The surface covered by this binder was mostly helical, with a nonpolar patch of alanine, glycine, leucine and aromatic residues bordered by charged side chains. It belonged to a DNA-binding MarR family transcriptional regulator from Alphaproteobacteria.

Target sequence: MSLPDGEVDPLISSRVRAGILAFLSDRGAADFTELGAVLELANNTLSSHLQRLEAAGYIELRRGFLGRKPRTRVVLTQTGRTAWATHLDRLG

Starting minibinder, 89 residues: PSFFELAIAFNREEARDFLKKVLRGEEGVSEEQERRAEELVKKMSPEERAIITSLFRHRLEKRGITPSSEEMKKLLLYAIVYLIFIANQ

Folding the sequences together gives this model.
């Protein structure tokens, strides 16, 4: 789905979701806890935004373990990477 | 300065030339200029800093340049200096 100049992806119009994609575009992936700490987001707020991004196919949530501790990794998909790059091209 | 103003400044050859000169030590940035710019960076939210950093990296990578993390920090600071003290003269 592509829109004319001046239109933005509704999922990326949120400053928070744009920040999530921006951080992930540099890293490829991050732990849920790390992402929340860096962006200063409460767990419920972060989870809600990630669900929206996951539903759009921009990220994947992968449950696993770091040593003996459970963790959730947030992984940027190729679809999400492409959407973010397109958004950045439109900023200038 | 807004995200839009920072994005526009970074696209201008004059802004990029200024930033290159400052990073190489060929142009001076006063302590007052640096302090004022640091105050503005502190007012930016974490997501705003992430977004503009991603934008700067994206633009440089299109030109074949992969900046270090240290270079990215300086670029943000000095882009703000450019906007406050140079572009509005």
């Amino acid at each position: 789905m592509s829109l004319p100049d001046g239109e933005v992806d509704p999922l990326i119009s949120s400053r928070v979701r744009a920040g999530i994609l921006a951080f992930l575009s540099d890293r490829g992936a991050a732990d849920f806890t790390e992402l929340g700490a860096v962006l200063e987001l409460a767990n419920n707020t972060l989870s809600s935004h990630l669900q929206r991004l996951e539903a759009a196919g921009y990220i994947e949530l992968r449950r696993g373990f770091l040593g003996r501790k459970p963790r959730t990794r947030v992984v940027l998909t190729q679809t999400g990477r492409t959407a973010w790059a397109t958004h950045l091209d439109r900023l200038g | 300065p807004s995200f839009f103003e920072l994005a526009i400044a970074f696209n201008r050859e004059e802004a990029r030339d200024f930033l290159k000169k400052v990073l190489r030590g060929e142009e001076g940035v006063s302590e007052e200029q640096e302090r004022r710019a640091e105050e503005l960076v502190k007012k930016m939210s974490p997501e705003e800093r992430a977004i503009i950093t991603s934008l700067f990296r994206h633009r440089l990578e299109k030109r074949g340049i992969t900046p270090s993390s240290e270079e990215m920090k300086k670029l943000l600071l000095y882009a703000i200096v450019y906007l406050i003290f140079i572009a509005n003269q």

All structures and binding effects here came from computation, not experiment. The binder met the target chiefly through its helix 4. Each variant placed replacements in the running best binder, initially the starting design.

S54I+L55F+H58L altered the middle of helix 4. S54 had rested against target A22 and W84 and hydrogen-bonded to S25 and W84; L55 had touched target L88; H58 had met target A85 and L88 and hydrogen-bonded to D89. With these replacements, predicted affinity fell sharply. No reliable bound arrangement emerged, perhaps because isoleucine and leucine side chains cannot form hydrogen bonds.

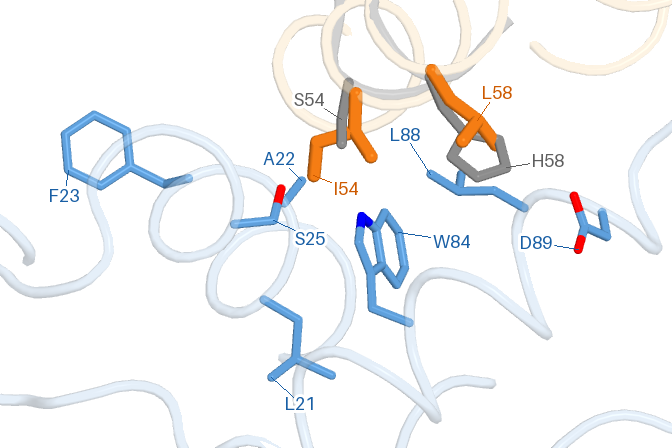
S54I and H58L overlaid on the earlier pose near target S25, W84 and D89, with old side chains gray, new ones orange and target residues blue. Here and below, any dashes link polar atoms that lie close in one sampled model; the text counts only contacts that most of the models share.

In E47W+R59Q, E47 had leaned on target R15, while R59 had grazed target L88, L91 and G92. The computed effect on affinity was highly detrimental. W47 lay against target V16, L39 and L41 instead, and Q59 stayed marginal, suggesting that new nonpolar contact did not compensate for what was removed.

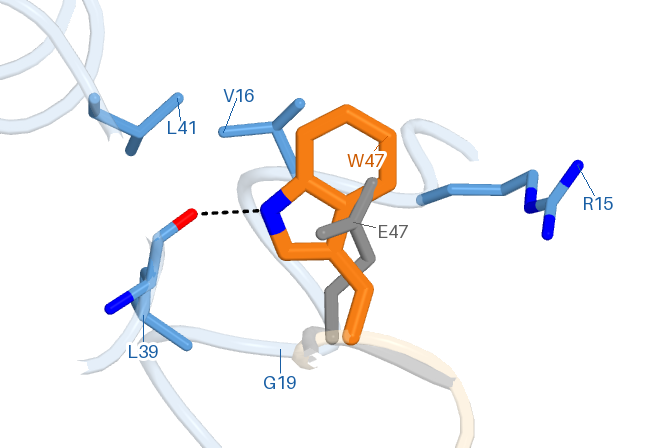
E47W among target R15, V16, L39 and L41.

E47K+K62E reversed the charges of E47, beside target R15, and K62, salt-bridged to target D89. Carrying both, the binder formed a far weaker predicted interaction than the running best. It could not be placed confidently, plausibly because each replacement brought like charges together.

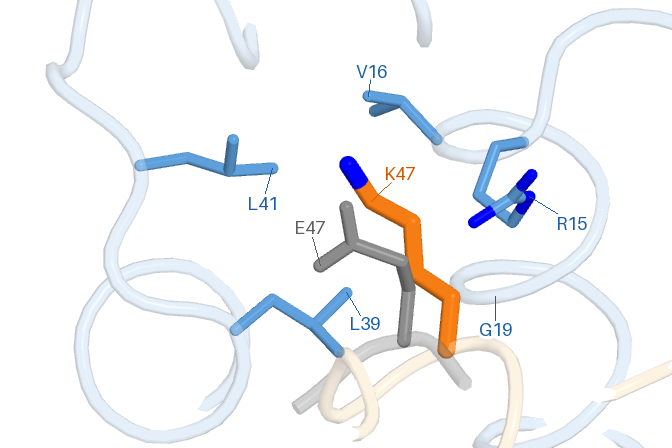
E47K overlaid on the earlier pose near target R15 and V16.

L55G+K62R changed the leucine against target L88 and the lysine paired with target D89. When the binder took these on, its modelled engagement was severely impaired. R62 kept the salt bridge, whereas G55 scarcely reached L88. Glycine was the likelier culprit, since it offers no side chain for packing and tends to loosen helices.

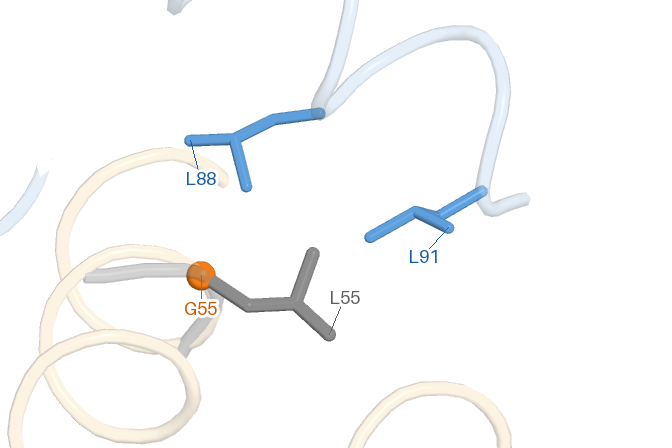
L55G beside target L88 and L91.

In I51W+L55V, I51 had nestled against target A18, G19 and W84, and L55 against L88. The thing to know about this pair was that it greatly weakened the predicted interaction. The bound geometry was uncertain. Tryptophan may have been too large, or valine too short and poorly suited to a helix.

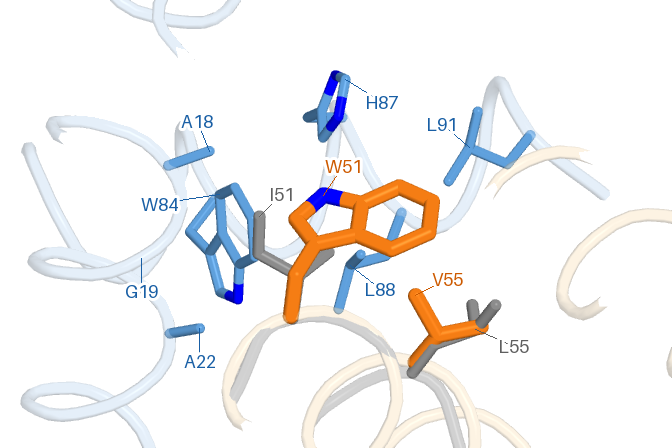
I51W and L55V near target A18, G19, W84 and L88.

E47K+R59E reversed the charges next to target R15 and near the target's C-terminus, respectively. In that event, expected affinity dropped steeply. No dependable complex emerged. K47 might have been repelled by target R15, and E59 by the acidic end of the target chain.

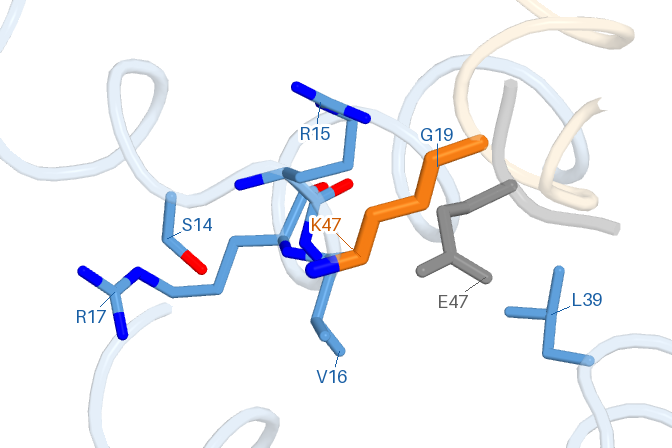
E47K superimposed on the earlier pose near target R15, V16 and R17.

R16A+A50P replaced R16, which had no lasting target contact, and A50, which had only brushed target G19, A22 and F23. The predicted effect on affinity was beneficial, and this variant became the running best. P50 settled against those residues; binder F4 and R12 gained contact with target L91 and G92, respectively, while binder I51 left target W84. Proline, often tolerated near a helix's start, probably filled spare room, although R16A may also have contributed.

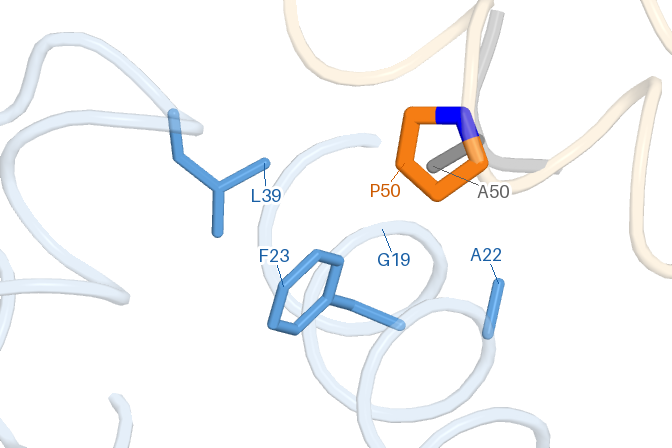
A50P facing target G19, A22 and F23.

L55K+K62F+M72H changed the leucine on target L88, the lysine bridging to target D89 and a helix 5 methionine skimming target D26. Carrying these, the binder was predicted to interact much more weakly than the running best. It had no trustworthy placement, possibly because a charge now faced nonpolar surface and a salt bridge was gone.

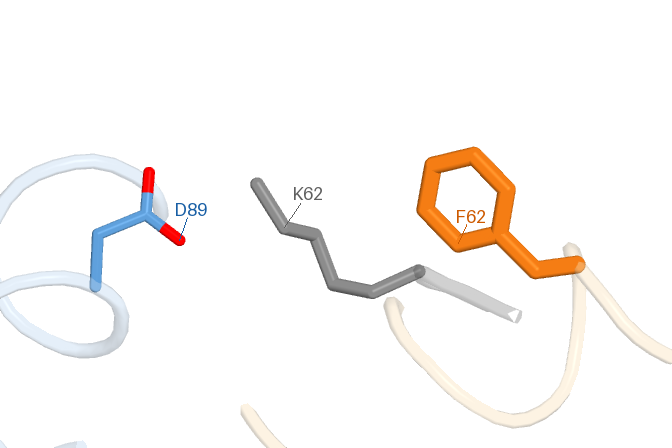
K62F overlaid on the earlier pose beside target D89.

In E39K+R57K+I86V, only R57 had held a steady contact, a salt bridge to target D26. With these aboard, the binder's predicted engagement was preserved, and the running best stood. K57 kept the bridge, suggesting that either positive side chain could serve.

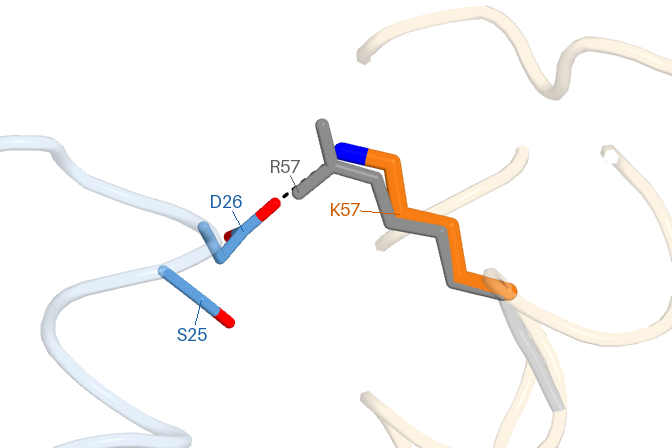
R57K beside target S25 and D26.

I8E+R57K combined that replacement opposite target D26 with one in helix 1, where I8 had touched target L91. The point about this pair was that it left the computed interaction essentially alone, and it was not kept. E8 still lay against L91, perhaps through its methylene groups, K57 retained the bridge, and binder I51 regained target W84.

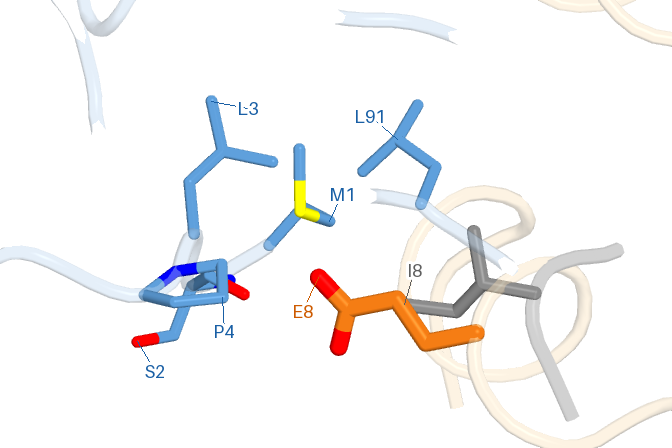
I8E near target L91 and residues M1 through P4.

In P50Y+L55W+M72N, P50 had covered target G19, A22 and F23, L55 had met L88, and M72 had hardly reached D26. Under these replacements, predicted affinity decreased. W55 spanned target L88 and L91, and N72 hydrogen-bonded to target D26, but Y50 lay on target F23 and L39, away from G19 and A22. Losing proline's close fit may have outweighed the gains.

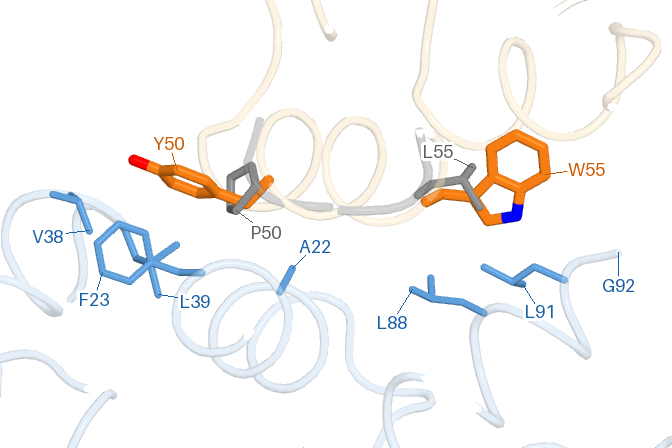
P50Y and L55W with target F23, L39, L88 and L91.

R12Q+E47Q neutralized the residues resting on target G92 and R15, respectively. No appreciable effect on affinity was expected, and neither replacement was retained. Q12 and Q47 hydrogen-bonded to the target backbone at G92 and L39. Meanwhile, binder P50 lost target G19, and binder R59 lost a hydrogen bond it had by then formed to the G92 backbone. Gains and losses may have cancelled.

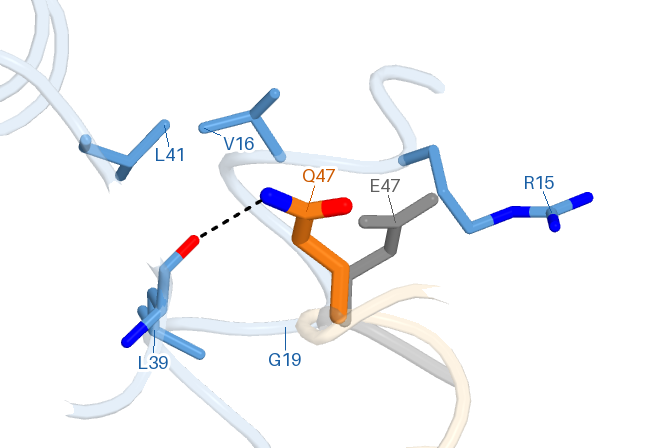
E47Q near target R15 and L39.

In F4L+R12P+L40E, F4 had lain against target R15 and L91, R12 had touched target G92, and L40 had lacked a stable partner on the target. Carrying this set, the binder formed a stronger predicted interaction than the running best and took its place. L4 and P12 only grazed L91 and G92, and binder E40 made no steady target contact, so the contacts did not explain the gain.

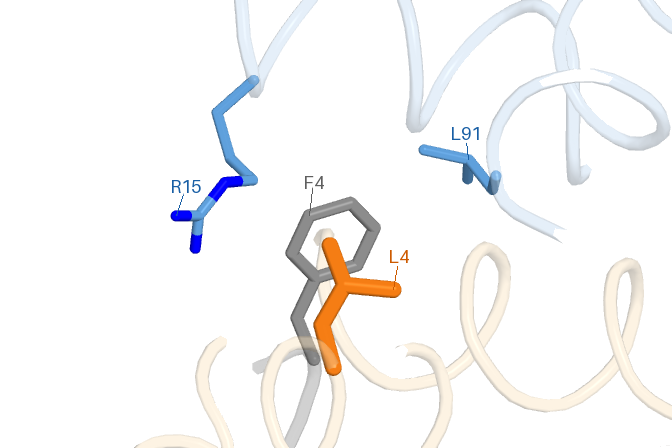
F4L near target R15 and L91.

E31K+K42E+T66V changed residues in helix 3 and a loop, none in sustained contact with the target. Once the binder took them on, its modelled engagement was about the same, and they were not carried forward. The new residues also stayed off the interface, which probably explained the indifference.

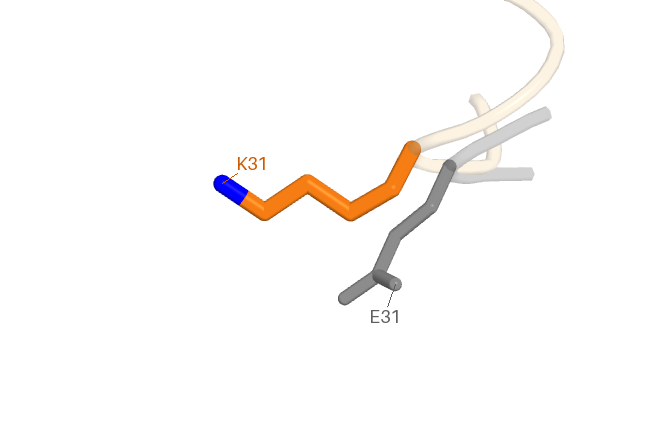
E31K, with no target residue close enough to draw.

S54H+H58V replaced the serine hydrogen-bonded to target S25 and W84 and the histidine bonded to target D89. What mattered about this pair was that it drastically weakened the predicted interaction. H54 bonded to target D26 and W84 but not S25, V58 only skimmed target L88, and binder L55 lost its hold there. Salt bridges appeared from binder E48 and R49 to target R15 and E40, but apparently could not offset the disturbed center.

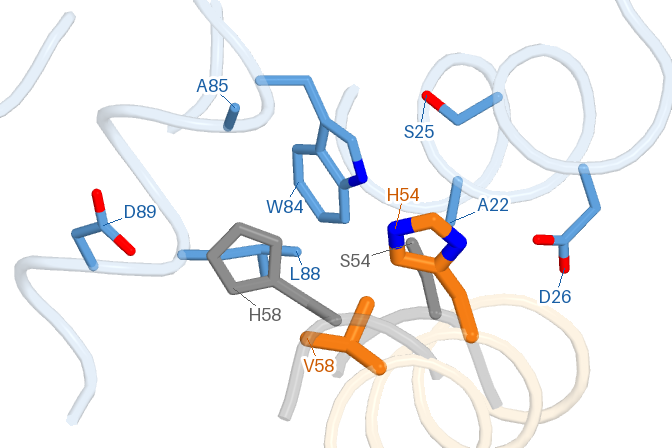
S54H and H58V among target S25, D26, W84, L88 and D89.

S54Q+H58Y+K62N altered the same hydrogen-bonding pair and the lysine salt-bridged to target D89. In this case, computed affinity declined greatly. No convincing bound structure was obtained. Polarity alone seemed insufficient: side-chain length, geometry or charge probably mattered too.

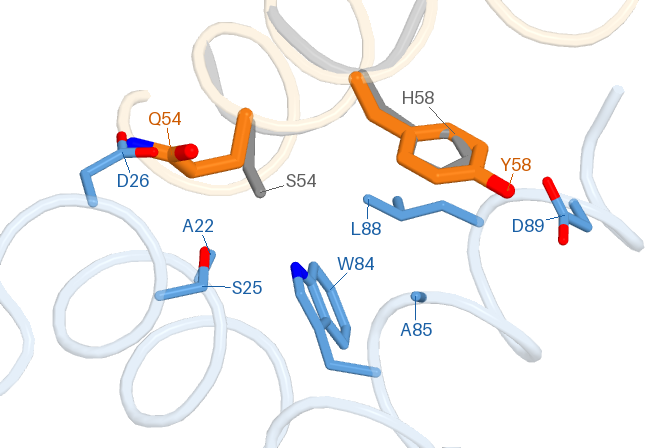
H58Y and S54Q overlaid on the earlier pose near target S25, W84 and D89.

F10A+L55F changed a loop phenylalanine without steady target contact and the leucine on target L88. The expected effect on affinity was favorable, making this the running best. F55 reached both target L88 and L91, plausibly extending the nonpolar contact, though F10A's share was not isolated. The earlier variants containing F55 or W55 may therefore have suffered from their accompanying replacements.

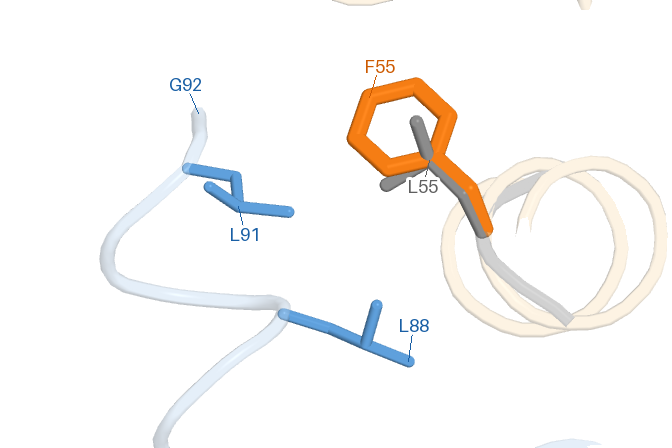
L55F beside target L88, L91 and G92.

The overall best design carried F4L+F10A+R12P+R16A+L40E+A50P+L55F and was predicted to bind far better than the start.

Its sequence: PSFLELAIAANPEEAADFLKKVLRGEEGVSEEQERRAEEEVKKMSPEERPIITSFFRHRLEKRGITPSSEEMKKLLLYAIVYLIFIANQ

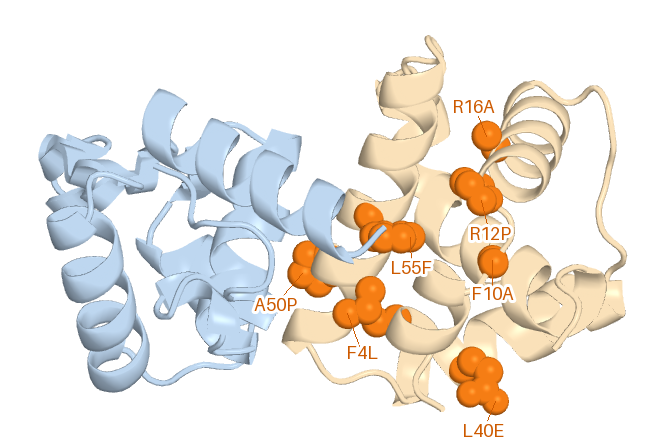
The whole final complex, with the target pale blue, the binder pale orange and side chains differing from the start as orange spheres.

The predictions favored a binder whose helix 4 combined close nonpolar packing with precisely placed polar groups. The packing came from P46 on target L39 and E40, a compact proline at 50 on target G19, A22 and F23, isoleucine at 51 on target A18 and G19, and a sizeable hydrophobe at 55, preferably phenylalanine, across target L88 and L91.

On the polar side, they favored a small serine at 54 for target S25 and W84, histidine at 58 for target D89, and arginine at 59 for the target's G92 backbone. Positive side chains at 57 and 62 suited target D26 and D89, while binder position 47 accepted glutamate or glutamine. The predictions disfavored variants with reversed charges at 47, 59 or 62, large aromatics at 47, 50 or 51, a small or charged residue at 55, or replacements of S54 and H58. Because replacements always came in groups, each single-position preference remained an inference.